Biochemist: The target is the phosphocarrier protein HPr from Collinsella.

Target sequence: MVEFTKTIKDPLGLHARPVALLYDIIAKHRSDVSVSIGDRHTDGRDVIGLMALCGECGEDIVFRVSGVDEASCVTSIRNLSL

Starting nanobody sequence: QLQLQESGPGLVKPSETLSLTCTVSGGSTDWNRYLWGWIRQPPGKGLEWIGHIRGRDNTYYNPSLENRVTISVDTSKNQFSLKLSSVTAADTAVYYCARVDIDPDEGKLELYRGQGTLVTVSS

Here is the predicted structure of the unmutated complex.
Amino acid sequence: MVEFTKTIKDPLGLHARPVALLYDIIAKHRSDVSVSIGDRHTDGRDVIGLMALCGECGEDIVFRVSGVDEASCVTSIRNLSL
Amino acid sequence: QLQLQESGPGLVKPSETLSLTCTVSGGSTDWNRYLWGWIRQPPGKGLEWIGHIRGRDNTYYNPSLENRVTISVDTSKNQFSLKLSSVTAADTAVYYCARVDIDPDEGKLELYRGQGTLVTVSS
Repeated sequence: MVEFTKTIKDPLGLHARPVALLYDIIAKHRSDVSVSIGDRHTDGRDVIGLMALCGECGEDIVFRVSGVDEASCVTSIRNLSL
Repeated sequence: QLQLQESGPGLVKPSETLSLTCTVSGGSTDWNRYLWGWIRQPPGKGLEWIGHIRGRDNTYYNPSLENRVTISVDTSKNQFSLKLSSVTAADTAVYYCARVDIDPDEGKLELYRGQGTLVTVSS
């Protein structure tokens, strides 16, 4: 299991576009992904949960990735521009 | 215009299976292109994603529902369905079916849902 943080840089926050890009990465991997902002938590495959995080520019997203392909999944998420 | 219509019993006894059908009309039913999902809203609470299917067998089920969920497609009837087994009063909610359009190349995420149908679990 790998845990890491990304700071939201998009001025509009975690809106539909970055959520769609993030979901696409997660859906293409076998690993389980947990996504958190503060005390708000979701499964990375829960489309409503991702939107409901309501991440704003400057907030930190914590990712927890676990699975057979976790290294590849982590790399793909790290490379995503949020 | 895409229309999604939930149908099924409004009252289900505890321990039985909740069974709902979503009939899709007026829009694209390319089952492999979209996510086809179920959402519920218990009284006074927020929306909960139950799960979804893409195509015939690419499923995601919310783990909080304790493996009680089955979602399936009937392409011949333009329908997809929800079965939620072993229900309790906690499963009383308004249930919505949905289509989710996700296009990462265009940065799009759009959710279309039906009017919803109340399902009450009661003796």

Structural biologist: All structures and binding effects here are computed predictions, with no experimental measurements behind them.

Biochemist: The starting nanobody is our reference, and its L35, in CDR1, rests against target Y23. True or false: L35Y changes predicted binding very little.

Structural biologist: False; predicted binding deteriorates. The mutant has no reliable pose, so its contacts are unknown. A second aromatic ring may be too bulky beside target Y23.

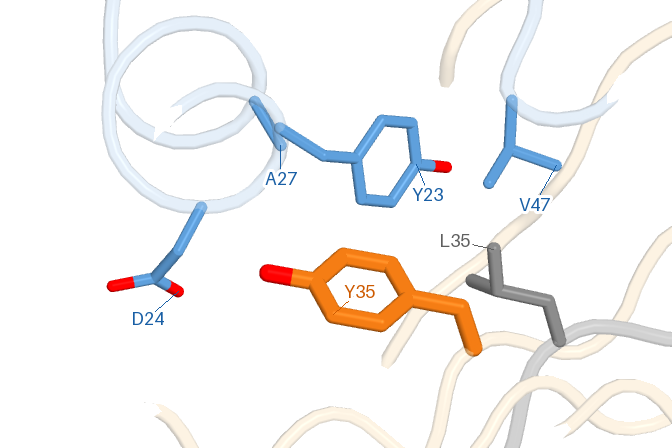
L35Y, with the old side chain in gray, the new one in orange, and target Y23, D24, A27 and V47 in blue. Here and below, any dashes link polar atoms that lie close in one sampled model; only those that persist from model to model count as bonds in the text.

Biochemist: In the binder's CDR3, P104 lies against target D24. Would P104L be a gain or a loss for binding?

Structural biologist: A predicted loss, with no dependable placement on the target. Leucine reaches farther than proline and may not fit against this helix.

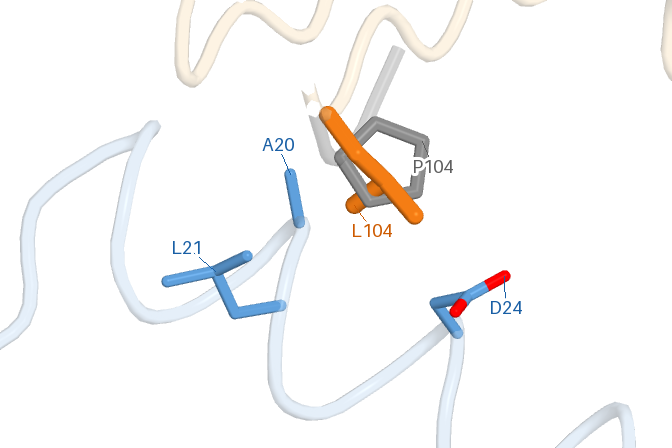
P104L beside target A20, L21 and D24.

Biochemist: P104Y puts an aromatic ring in place of that proline next to target D24. Does binding rise?

Structural biologist: No, it is predicted to fall. The bound arrangement is uncertain, so I can only suggest that the ring needs more room than the site offers.

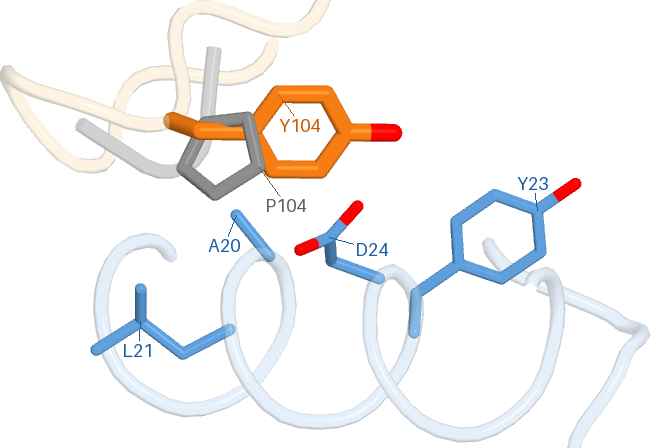
P104Y with target A20, L21, Y23 and D24.

Biochemist: True or false: P104I, at the same contact with target D24, leaves binding close to that of the reference.

Structural biologist: False; modelled binding weakens, and no trustworthy pose emerges. Isoleucine changes both the side chain's reach and the backbone's freedom, and I cannot tell which matters.

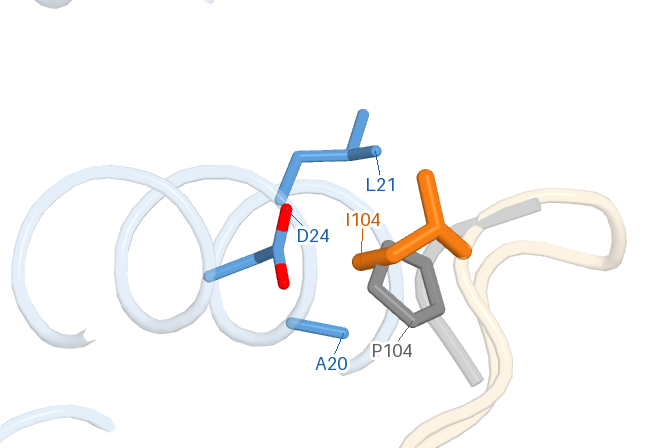
P104I near target A20, L21 and D24.

Biochemist: In CDR2, binder Y60 leans on target D43 and R45. Is Y60T a gain or a loss?

Structural biologist: A loss, by the prediction, and the mutant cannot be placed with confidence. Threonine is short and neutral, so it probably gives up the ring's packing and supplies nothing in return.

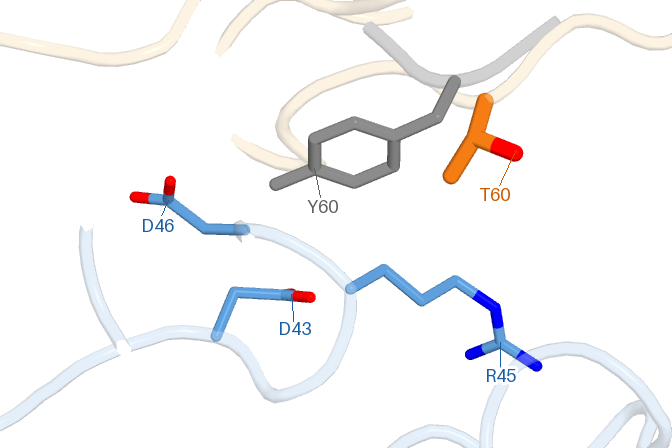
Y60T with target D43, R45 and D46.

Biochemist: Y60R trades that ring, beside target D43 and R45, for a long, positive side chain. Does binding rise?

Structural biologist: No, computed binding falls. There is no reliable pose to inspect, but arginine may be repelled by target R45 despite the aspartates nearby.

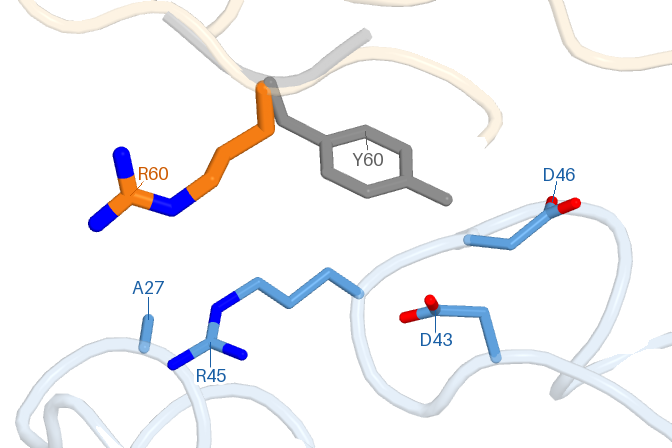
Y60R laid onto the reference pose, with target A27, D43, R45 and D46.

Biochemist: P104Q offers target D24 a polar neighbor in place of the binder's proline. True or false: binding hardly changes.

Structural biologist: False; it is expected to deteriorate, and the docking is uncertain. Glutamine could in principle donate a hydrogen bond to aspartate, but its length and flexibility may suit this spot poorly.

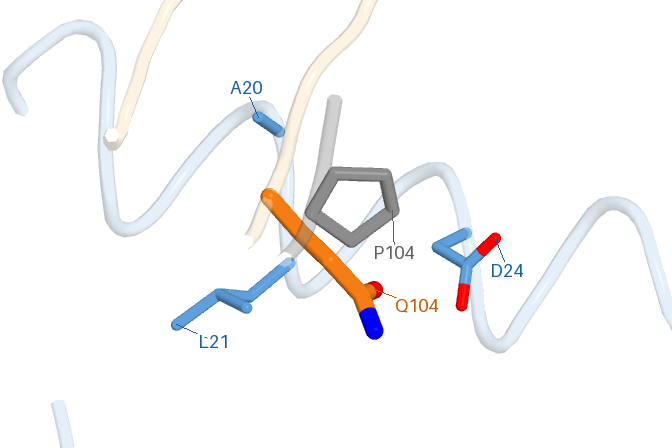
P104Q alongside target A20, L21 and D24.

Biochemist: Binder G107, in CDR3, just grazes target A16 and R17. Would G107P be a gain or a loss?

Structural biologist: A modelled loss, without a convincing bound arrangement. Glycine allows backbone angles that proline forbids, and the loop may need them.

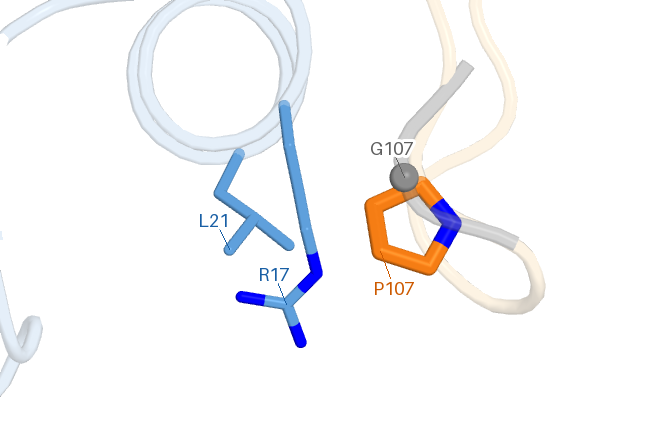
G107P near target R17 and L21.

Biochemist: Does binding rise with G107R, which adds a long side chain where that glycine brushes target A16 and R17?

Structural biologist: No, it falls in the prediction, and the new contacts are unclear. Repulsion from target R17 is possible, though the losses with both proline and arginine suggest a need for glycine's small size or flexibility.

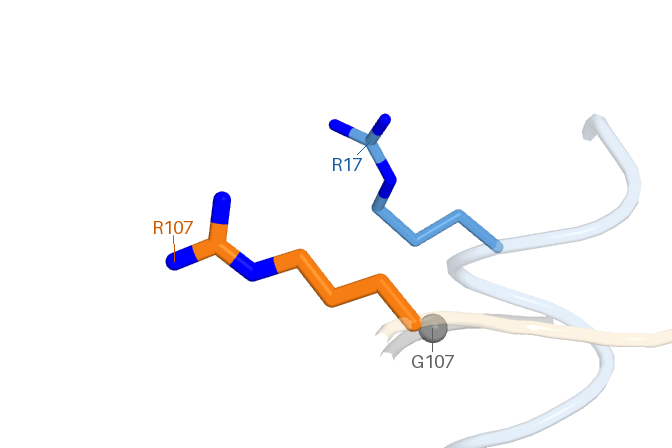
G107R beside target R17.

Biochemist: Binder H52, in CDR2, forms a hydrogen bond with target Y23. True or false: H52V makes little difference to binding.

Structural biologist: False; predicted binding worsens, and the mutant finds no dependable pose. Valine's side chain cannot form that hydrogen bond, which is the likely cost.

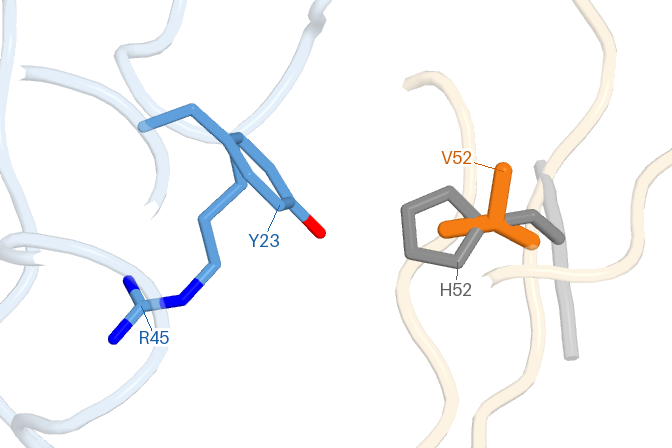
H52V with target Y23 and R45.

Biochemist: Binder K108, in CDR3, makes only glancing contact with target A20. Is K108R a gain or a loss?

Structural biologist: Neither one; computed binding is about the same. Arginine also just skims target A20, and keeping the charge at such a marginal contact probably alters little. The starting nanobody remains the reference.

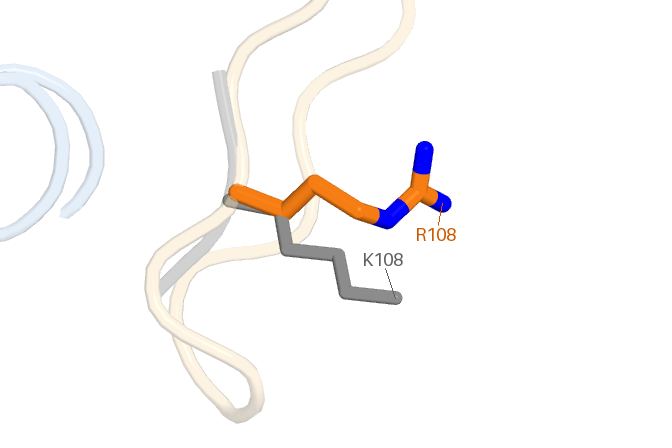
K108R, with no target residue close enough to be drawn.

Biochemist: Y60E puts a negative charge where the binder's tyrosine meets target D43 and R45. Does binding rise?

Structural biologist: Yes, it is predicted to rise, and this mutant becomes the reference. Binder E60 lies against target R45, forms a salt bridge with it, and makes a hydrogen bond to target Y23. Elsewhere, binder W49 leaves target I48 and picks up D43 and R45, while target A20 gains contact with binder P104 and loses it with L109. Since threonine and arginine both fare poorly here, I infer that the benefit comes from the carboxylate, which can satisfy a charged partner and a hydroxyl at once.

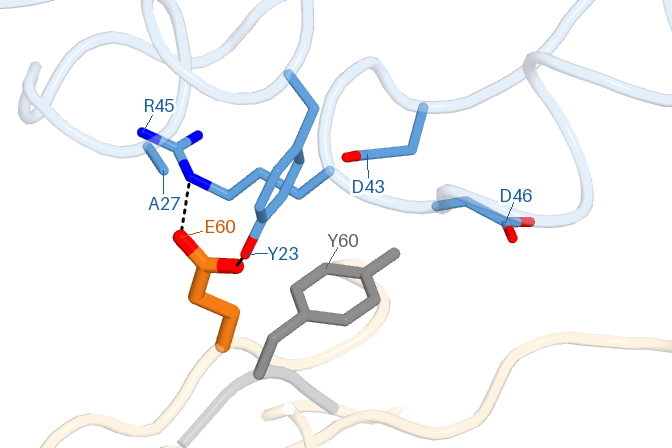
Y60E among target Y23, A27, D43, R45 and D46.

Biochemist: With E60 in place, L35S shrinks the binder leucine that rests on target Y23. True or false: binding changes very little.

Structural biologist: False; modelled binding deteriorates sharply, with no credible pose. Small, polar serine probably takes away the hydrophobic support for the target's ring.

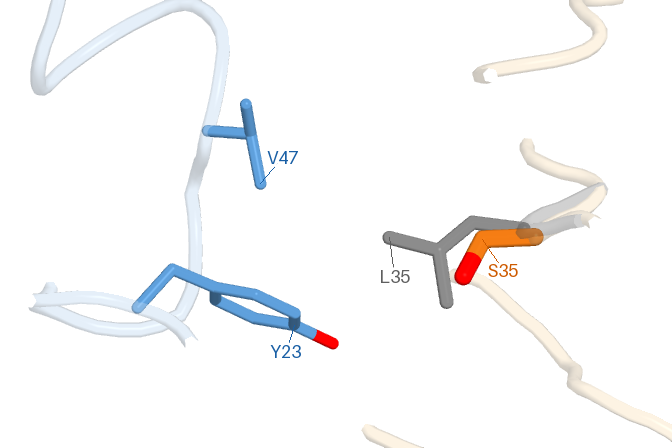
L35S laid onto the reference pose, with target Y23 and V47.

Biochemist: Binder P104 now touches target A20, L21 and D24. Would P104V be a gain or a loss?

Structural biologist: A predicted gain, so V104 joins E60 in the reference. Valine touches the same target residues, so the contacts alone do not explain it. Its compact, nonpolar shape may fit the helix better than longer side chains do. However, leucine, isoleucine, tyrosine and glutamine were all paired with binder Y60, so size is not the only difference.

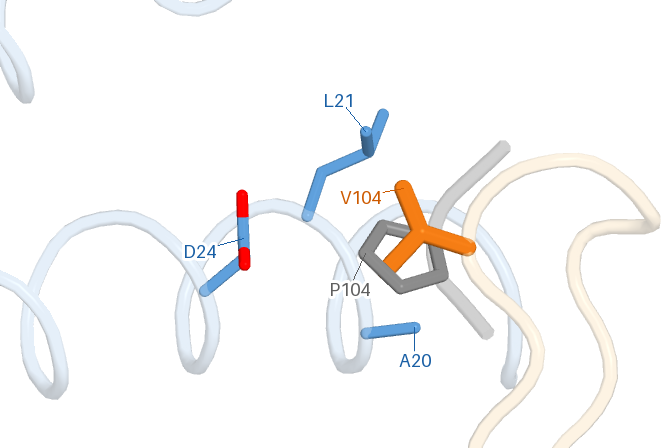
P104V against target A20, L21 and D24.

Biochemist: Take L35Y on this reference, again replacing the binder leucine next to target Y23. Does binding rise?

Structural biologist: No, predicted binding falls steeply, and the placement is unreliable. With serine and tyrosine both unfavorable, the position seems to need a medium-sized hydrophobic side chain.

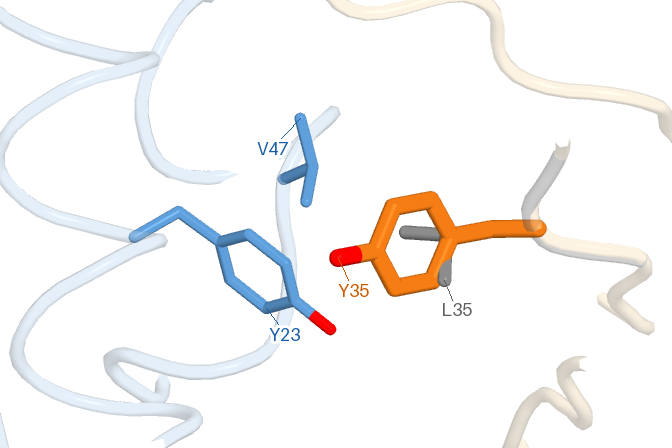
L35Y laid onto the reference pose, beside target Y23 and V47.

Biochemist: E60Y restores the binder's tyrosine in place of the glutamate that bonds to target R45 and Y23. True or false: with V104 present, binding barely shifts.

Structural biologist: False; computed binding is far worse. Tyrosine rests on target D43 and R45 again, without the salt bridge or the hydrogen bond. Binder W49 returns to target I48 at the expense of D43 and R45, and binder L109 regains target A20. That packing apparently cannot replace the polar bonds, so E60 stays.

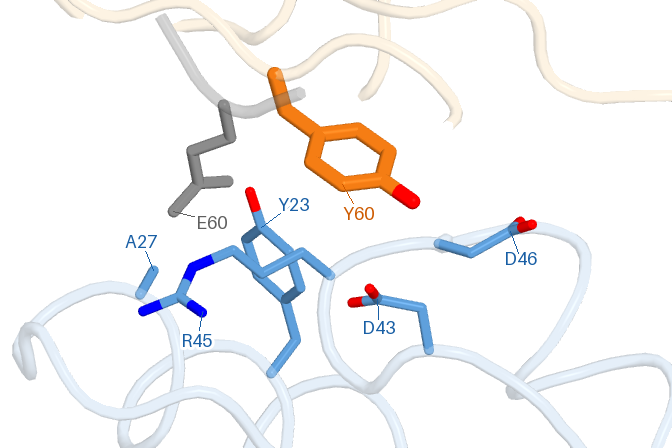
E60Y with target Y23, A27, D43, R45 and D46.

Biochemist: Binder L109, in CDR3, sits against target V19, V47 and M51. Is L109I a gain or a loss?

Structural biologist: A gain in the prediction, and the mutation is kept. Isoleucine holds those contacts and adds target A16 and A20, while binder V100 now reaches target V47. Moving the branch closer to the backbone probably matches this hydrophobic patch better without adding bulk.

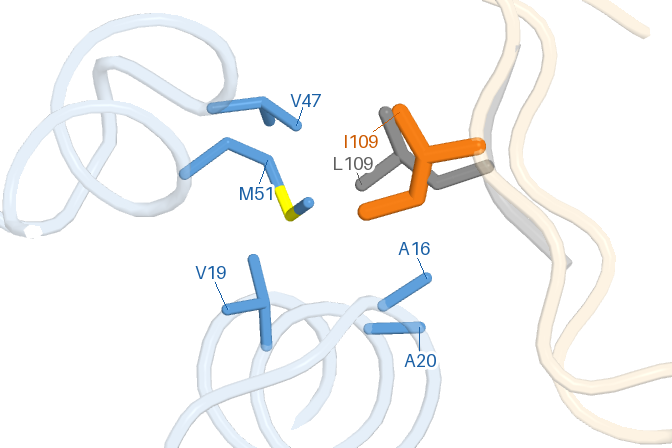
L109I among target A16, V19, A20, V47 and M51.

Biochemist: Which design comes out best overall?

Structural biologist: The one carrying Y60E/P104V/L109I. Its predicted binding is far better than that of the starting nanobody, though confidence in the modelled interface is only moderate.

Final sequence: QLQLQESGPGLVKPSETLSLTCTVSGGSTDWNRYLWGWIRQPPGKGLEWIGHIRGRDNTEYNPSLENRVTISVDTSKNQFSLKLSSVTAADTAVYYCARVDIDVDEGKIELYRGQGTLVTVSS

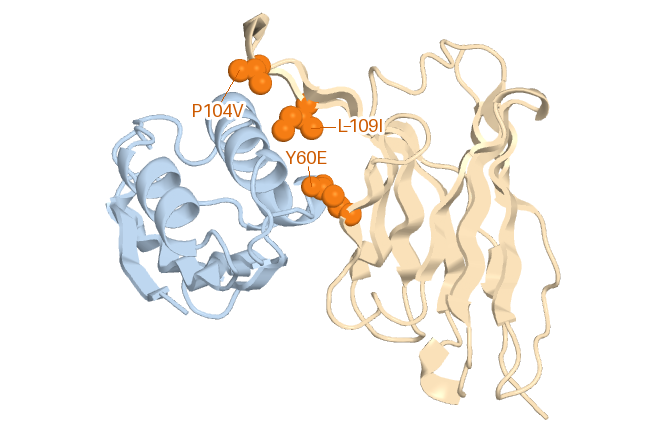
The whole final complex, with the target in pale blue, the binder in pale orange and the Y60E/P104V/L109I side chains as orange spheres.

Biochemist: So what does this target want from a binder?

Structural biologist: The predictions favor a polar anchor beside a closely fitted hydrophobic surface. The anchor is glutamate at binder position 60, paired with target R45 and Y23, and both adding it and removing it support that reading. Target Y23 also takes a hydrogen bond from binder H52 and nonpolar support from L35 and I102.

On the target's helices, the models favor branched aliphatic side chains. Binder I109 covers target A16, V19, A20, V47 and M51. In the final complex, binder V104 meets target A20 and L21 and has a backbone hydrogen bond to R17. Binder I39, V100 and L111 gather around target I48, and binder W49 lies along target D43, R45 and D46, though these roles, like that of binder I102, rest on modelled contacts alone.

In the binder, the predictions argue against serine or tyrosine at 35, against losing the hydrogen bond at 52, against neutral or positive residues at 60, and against replacing G107. Side chains larger than valine at 104 also look unfavorable, with the caution that none of them appears in combination with E60.